The starting design was a 63-residue minibinder that laid its first helix across the strands of its target, a bacterial DUF3225 domain-containing protein.

Target sequence: MFWDSSHAVRFGAAENLYGSEEISAFRRARPGVNLARTINRLEIVTFGRDFGSVTLEFSRELAGRTIHGRQSQCWVRLNEGWRIVSAHVSLLP

Starting design: SKLKAAAELLKEVLKAFFKSMNLKFTATVTGSRLTVTTAEGTKTTLYAADADEELEVEEEEEN

Structure prediction before any mutation:
């Protein structure tokens, strides 16, 4: 769940999305939803009661090849629950 | 206790993260550690970042 704000940011492997509206439009237009991924490593750290940092390495299958990537996310606890305020995804060569 | 509270906070963030990925998982809290197992059987261990700085038993009266 991304924070519903014009200040939420998602950098994908090939796109930069500024604001919840761009993020939502991108997710709706993308063929296939988030495909199954294997999480190979996961780090979660909290500071205070309302902030969490999630950092992970993942892999997935694409056309018979294994694609490796990594992701970091900043989570905050809001009245409606935990929301992603910033996310960054990159692929390894 | 602070240690238990930190582990439960990690678990909350973990749940939100896995829900956002639509992935199944199980998680077990042991002390300041959270062991996560995915549907594929991958295991990982998470640590509460602030839990090791203050381990005081006298504070944890059962939350």
């Amino acid at each position: 769940m991304f924070w519903d704000s014009s200040h939420a940011v998602r950098f994908g492997a090939a796109e930069n999305l500024y604001g919840s509206e761009e993020i939502s439009a991108f997710r709706r237009a993308r063929p296939g939803v988030n495909l199954a991924r294997t999480i190979n490593r996961l780090e979660i750290v909290t500071f205070g009661r309302d902030f969490g940092s999630v950092t992970l390495e993942f892999s997935r299958e694409l056309a018979g090849r294994t694609i490796h990537g990594r992701q970091s996310q900043c989570w905050v606890r809001l009245n409606e629950g935990w929301r992603i305020v910033s996310a960054h995804v990159s692929l390894l060569p | 206790s602070k240690l238990k509270a930190a582990a439960e906070l990690l678990k909350e963030v973990l749940k939100a993260f896995f829900k956002s990925m639509n992935l199944k998982f199980t998680a077990t809290v042991t002390g300041s550690r959270l062991t996560v197992t995915t549907a594929e059987g991958t295991k990982t261990t998470l640590y509460a970042a602030d839990a090791d700085e203050e381990l005081e038993v006298e504070e944890e009266e059962e939350n």

The interface was mostly hydrophobic. The binder's Phe17 sat among the target's Ile39, Leu42, Val54, Leu56 and Gln73, while earlier helical turns covered the target's Ile44, Trp75 and Trp82. The binder's third strand contributed Leu46. All structures and binding effects here were inferred by computation, not observed. Each trial was compared with the template, the best design up to that point.

## Trial 1: Leu46Arg

The binder's Leu46 rested on the target's Leu42 and Ile44. With Leu46Arg in place, the binder was predicted to underperform the template. No reliable pose emerged, probably because a charged group suited this hydrophobic patch poorly.

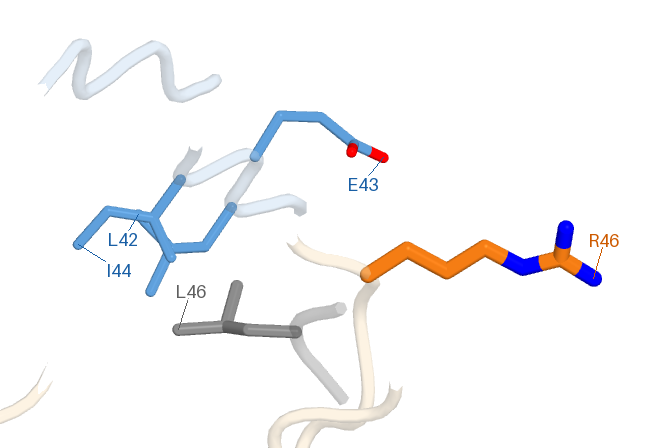
Leu46Arg beside target Leu42, Glu43 and Ile44, with the old side chain gray, the new one orange and target residues blue. These views use one predicted model apiece and draw its polar contacts as dashes; the text counts only contacts that most of the models share.

## Trial 2: Leu10Phe

Leu10, on the binder's helix, contacted the target's Ile44. Predicted binding after Leu10Phe was reduced. The binder could not be placed with confidence; the rigid ring may have fitted badly among this template's side chains.

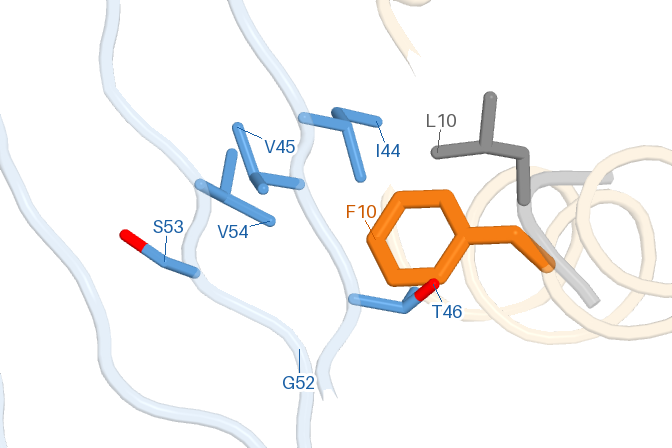
Leu10Phe, overlaid on the template's pose, near target Ile44, Thr46 and Val54.

## Trial 3: Phe18Tyr

The binder's helical Phe18 lay against the target's Ile39 and Leu42. For Phe18Tyr, the model expected binding to hold. Tyrosine only grazed those residues, suggesting that close packing here mattered little.

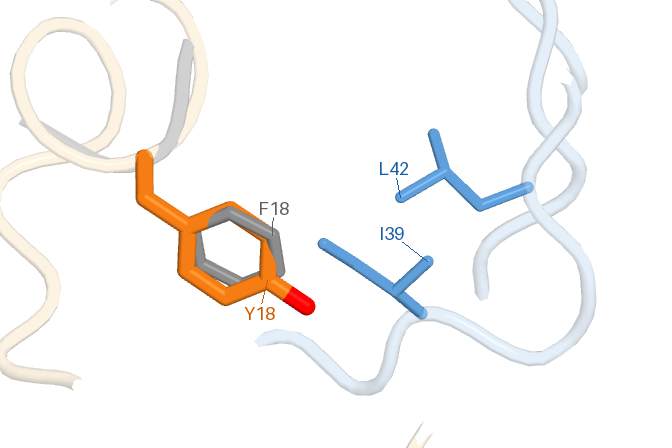
Phe18Tyr with target Ile39 and Leu42.

## Trial 4: Ala16Leu

Ala16, in the binder's helix, faced the target's Trp75 and Trp82. Ala16Leu produced looser predicted binding than the template. The pose became uncertain, plausibly because the two indole rings left room for little more than a methyl group.

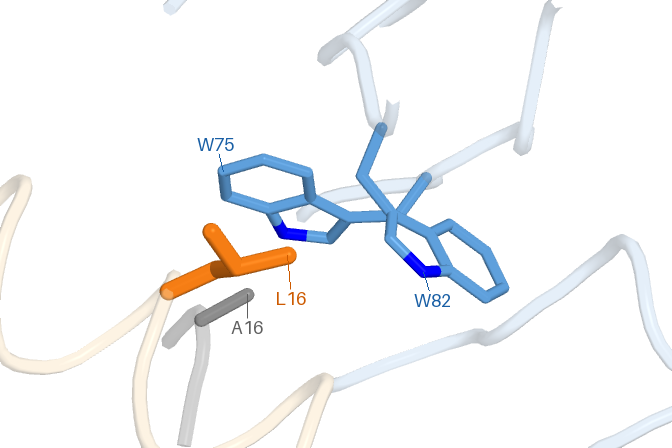
Ala16Leu with target Trp75 and Trp82.

## Trial 5: Glu40Gln and Asp50Arg

Both substitutions fell in binder loops, where Glu40 brushed the target's Arg37 and Asp50 had no stable partner. With Glu40Gln and Asp50Arg, the binder was predicted to match the template. Neither residue found new contacts, so the altered charges probably stayed in solvent.

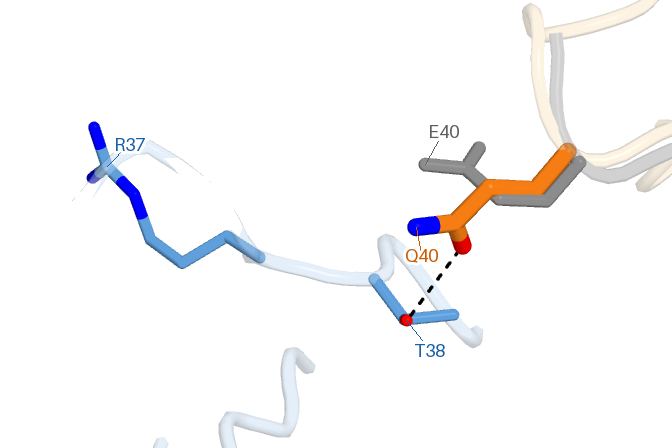
Glu40Gln near target Arg37 and Thr38.

## Trial 6: Glu12Gln

The binder's helical Glu12 formed a salt bridge with the target's Arg77 and both touched and hydrogen-bonded to its Trp82. After Glu12Gln, computed binding was essentially unchanged. Glutamine kept both tryptophan interactions, and the binder's Ser20 gained a backbone hydrogen bond with the target's Arg27. The lost salt bridge appeared dispensable.

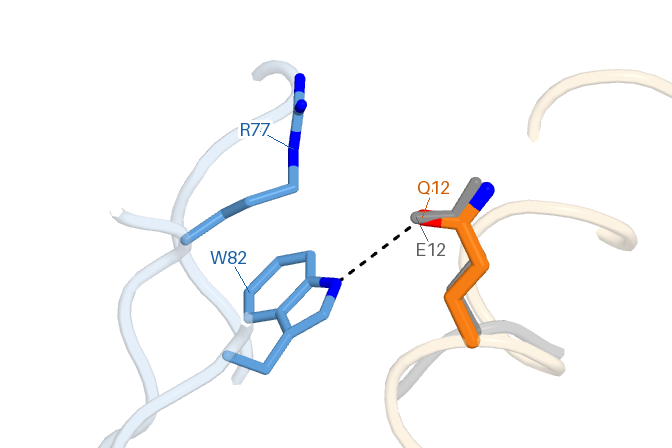
Glu12Gln with target Arg77 and Trp82.

## Trial 7: Phe17His and Leu46Trp

The binder's Phe17 occupied the hollow around the target's Val54, and its Leu46 covered the target's Leu42 and Ile44. For Phe17His with Leu46Trp, the model expected binding to fall. No dependable pose remained. Histidine's polarity, tryptophan's bulk or both could have been responsible.

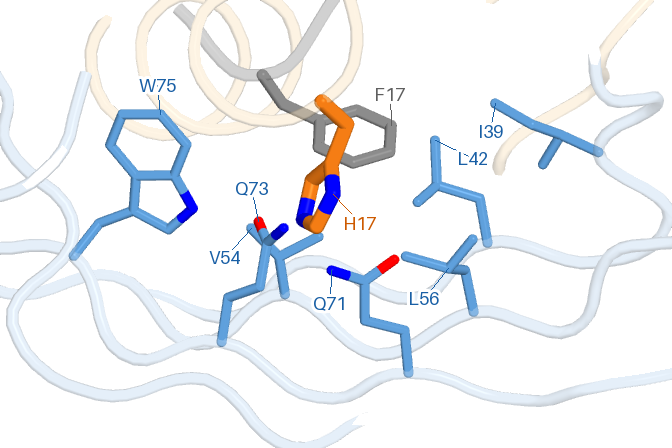
Phe17His, overlaid on the template's pose, among target Ile39, Leu42, Val54, Leu56 and Gln73.

## Trial 8: Val13Tyr

Val13, on the binder's helix, touched the target's Ile44 and Trp82. Val13Tyr gave predicted binding equivalent to the template's. Tyrosine also reached the target's Thr46, Gly52, Val54 and Trp75 and hydrogen-bonded to its Ser53 backbone. However, the pose shifted and the binder's Leu9 and Leu10 lost earlier contacts, perhaps cancelling the gains.

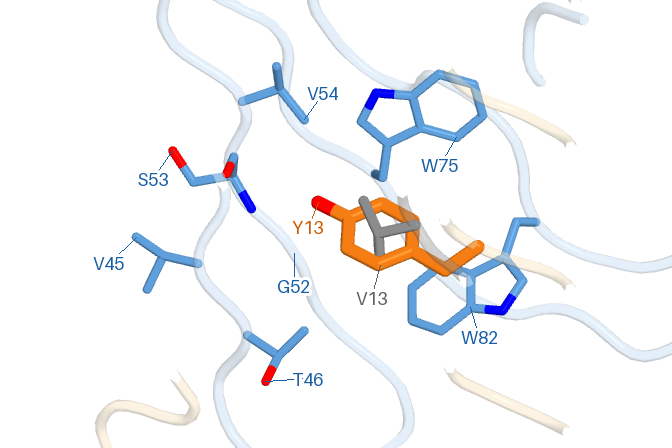
Val13Tyr among target Thr46, Gly52, Ser53, Val54, Trp75 and Trp82.

## Trial 9: Leu10Ala

This substitution shortened the binder's Leu10, which lay on the target's Ile44. With Leu10Ala, the binder was expected to perform like the template. Alanine still reached that isoleucine, and the binder's Val13 and Phe17 picked up the target's Trp75 while other contacts lapsed. The helix seemingly adjusted to the smaller residue.

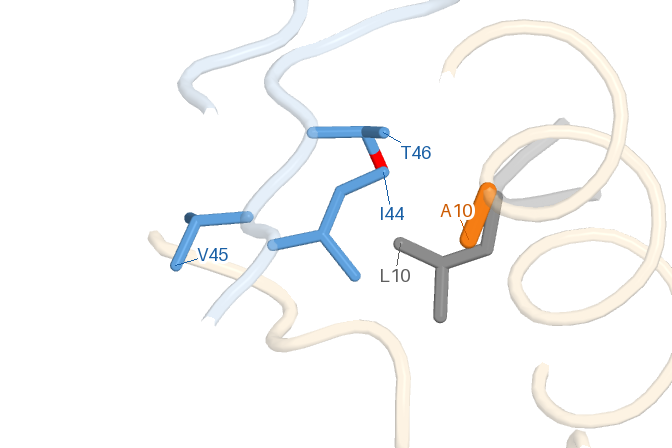
Leu10Ala beside target Ile44, Val45 and Thr46.

## Trial 10: Asp50Leu

The binder's loop residue Asp50 made no lasting target contact. Modelled binding after Asp50Leu stayed about level. Leucine found no partner either, which likely explained why added hydrophobicity achieved nothing.

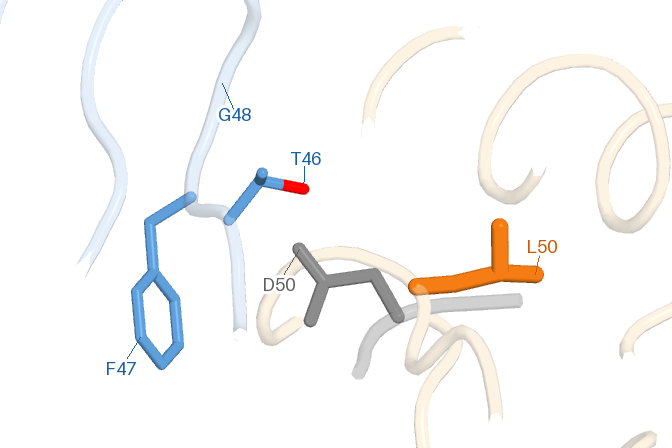
Asp50Leu near target Thr46, Phe47 and Gly48.

## Trial 11: Val13Ala and Leu14Pro

The binder's Val13 and Leu14 both met the target's Ile44, and Val13 also met its Trp82. For Val13Ala with Leu14Pro, binding was predicted to fall. The model found no convincing pose. Proline disrupts helices and alanine offers less packing surface, but their effects could not be separated.

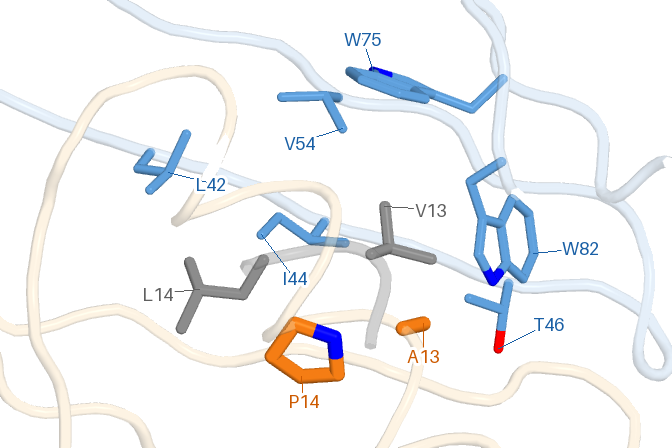
Val13Ala and Leu14Pro near target Leu42, Ile44 and Trp82.

## Trial 12: Thr45Arg

Thr45, in the binder's third strand, had no consistent contact with the target. Thr45Arg produced far tighter predicted binding and became the template.

Arginine lay along the target's Glu43 and formed a salt bridge with it, despite the like charge of the target's Arg41 nearby. Its backbone hydrogen-bonded to the backbone of the target's Leu42 and Ile44, and the binder's Thr42 engaged the target's Ile39. The charge pair probably helped secure a strand-to-strand pairing, extending the target's sheet.

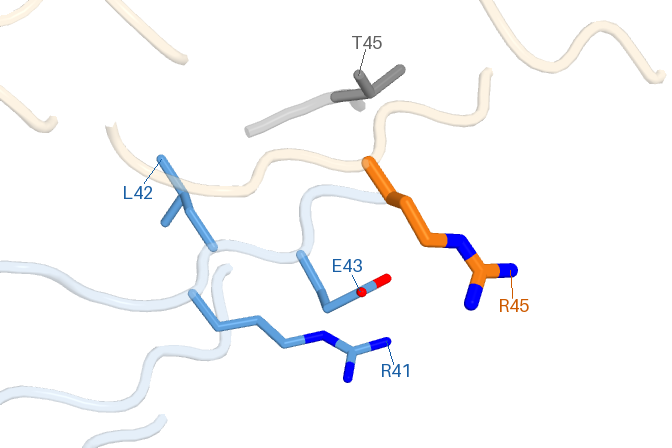
Thr45Arg with target Arg41, Leu42 and Glu43.

## Trial 13: Glu40Asp

In the new template, the binder's loop residue Glu40 leaned on the target's Thr38. With Glu40Asp, the binder was predicted to outperform that template, and the substitution was carried forward. Aspartate kept the same contact, while the binder's Thr44 drew away from the target's Leu42. The contacts did not explain the gain.

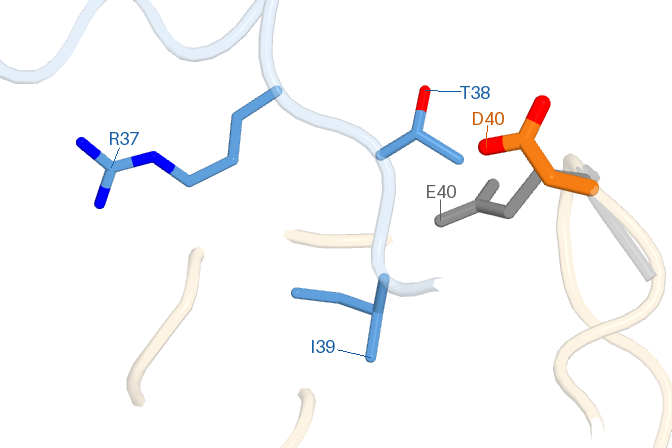
Glu40Asp near target Arg37, Thr38 and Ile39.

## Trial 14: Tyr47Trp

The binder's Tyr47, in the third strand, made backbone hydrogen bonds with the target's Ile44 and Thr46 and covered its Val45. After Tyr47Trp, predicted binding was much the same. Tryptophan preserved these interactions, so either aromatic ring seemed adequate.

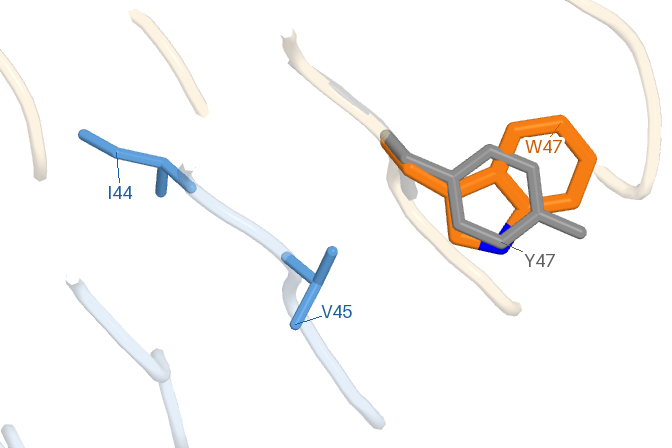
Tyr47Trp with target Ile44 and Val45.

## Trial 15: Lys43Glu

On the same binder strand, Lys43 paired with the backbone of the target's Asn40 and Leu42 and lay against its Arg41. For Lys43Glu, the model expected binding to fall. Glutamate retained all these contacts, leaving the decline unexplained. Notably, no salt bridge formed with the neighbouring arginine.

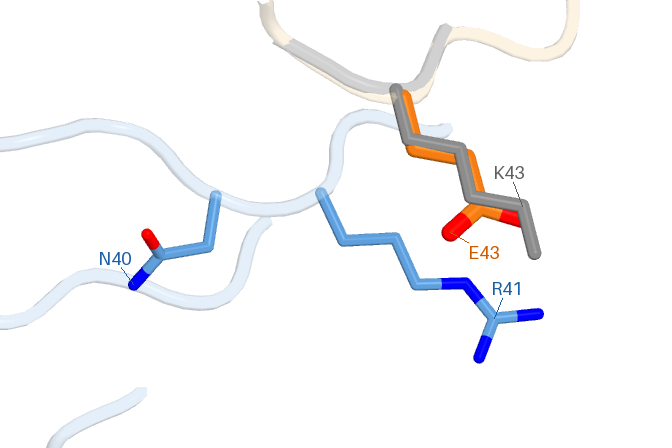
Lys43Glu with target Asn40 and Arg41.

## Trial 16: Phe17Val

The binder's Phe17 now touched the target's Ile39, Leu42, Val54, Leu56, Gln73 and Trp75. Phe17Val produced looser predicted binding than the template. Valine reached only Val54 and Trp75 of these. Although the binder's Met21 took up the target's Ile39 and Leu56, the hollow was probably left underfilled.

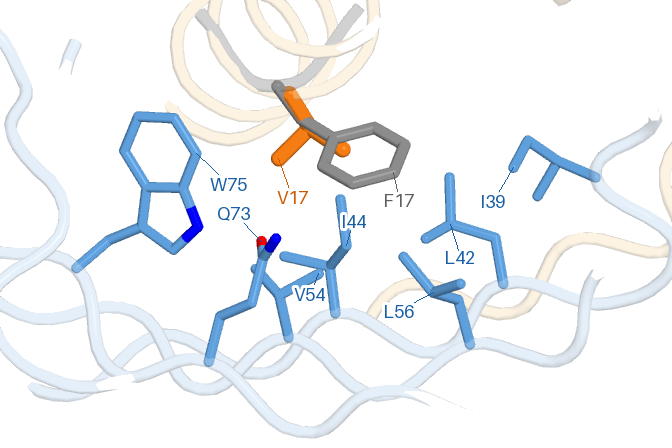
Phe17Val among target Ile39, Leu42, Val54, Leu56, Gln73 and Trp75.

## Trial 17: Leu10Phe and Val13Leu

The binder's Leu10 contacted the target's Ile44 and Thr46, and its Val13 the target's Ile44 and Trp82. With Leu10Phe and Val13Leu together, the binder was predicted to outperform the template, and both were kept.

Phenylalanine held the old leucine's contacts, while Leu13 traded the target's Ile44 for its Trp75. The binder's Glu12 lost its salt bridge and hydrogen bond. Since Leu10Phe alone had lowered predicted binding in the starting design, the change at position 13 or the strand pairing may have accommodated the ring. Neither substitution could be credited separately.

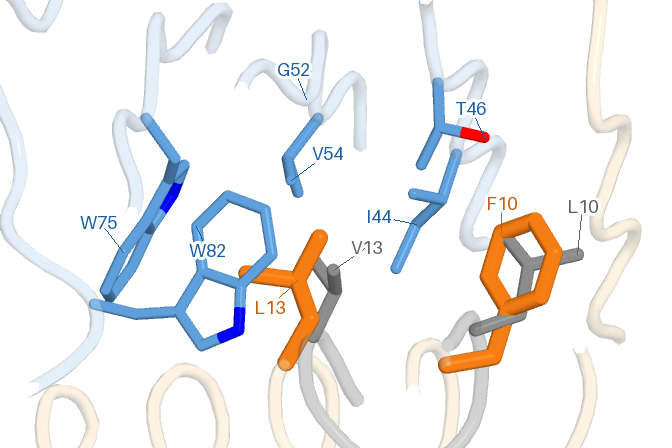
Leu10Phe and Val13Leu among target Ile44, Thr46, Trp75 and Trp82.

## Trial 18: Thr44Ile

Thr44, in the binder's third strand, scarcely reached the target's Leu42. After Thr44Ile, computed binding was about unchanged, so the template stood. Isoleucine settled against that leucine and the binder's Phe17 regained the target's Ile39, but this extra packing apparently added little.

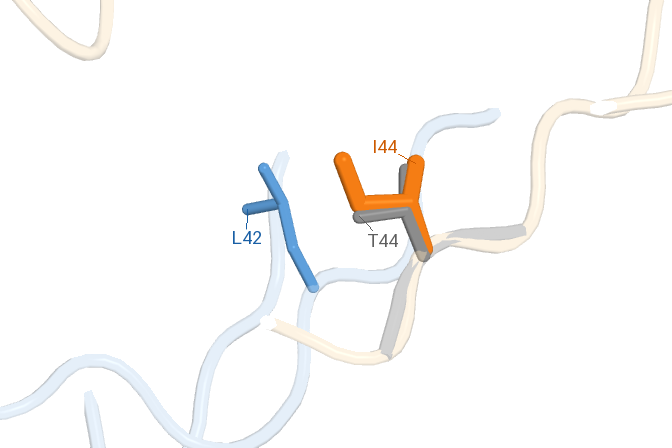
Thr44Ile with target Leu42.

## What the predictions favored

The best design came from trial 17 and carried Leu10Phe, Val13Leu, Glu40Asp and Thr45Arg. Its interface was confidently modelled, and its predicted binding far exceeded that of the start.

Final design: SKLKAAAELFKELLKAFFKSMNLKFTATVTGSRLTVTTADGTKTRLYAADADEELEVEEEEEN

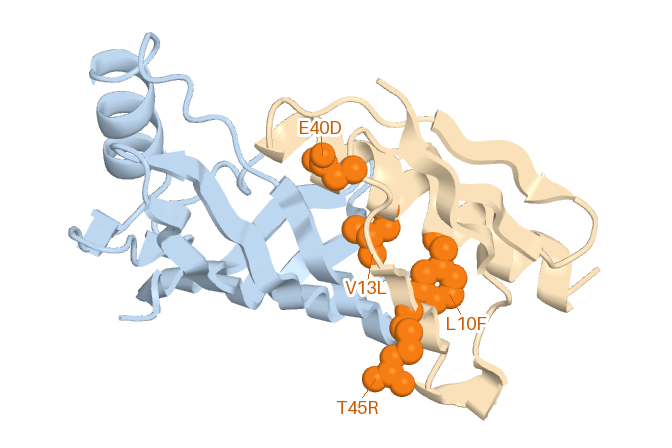
The final complex, with the target pale blue, the binder pale orange and side chains differing from the start as orange spheres.

The predictions favored a binder that combined a hydrophobic helical face with a paired strand. On the helix, they favored a large nonpolar ring at position 17 for the hollow around the target's Val54 and Leu56, a small residue at 16 against its Trp75, and Phe10 together with Leu13 across its Ile44, Thr46 and tryptophans.

Along the binder's strand, positions 43, 45 and 47, followed by loop position 49, supplied backbone hydrogen bonds. The largest predicted gain came from arginine at 45, opposite the target's Glu43. The model also favored leucine at 46 over the target's Ile44, accepted either tyrosine or tryptophan at 47, and preferred aspartate to glutamate at 40. Binder positions 12, 18, 44 and 50 tolerated the substitutions tried.

The predictions argued against extra bulk at binder position 16, a smaller side chain at 17, glutamate at 43 and a charge at 46. Proline within the helix was also suspect, though it was never tested alone.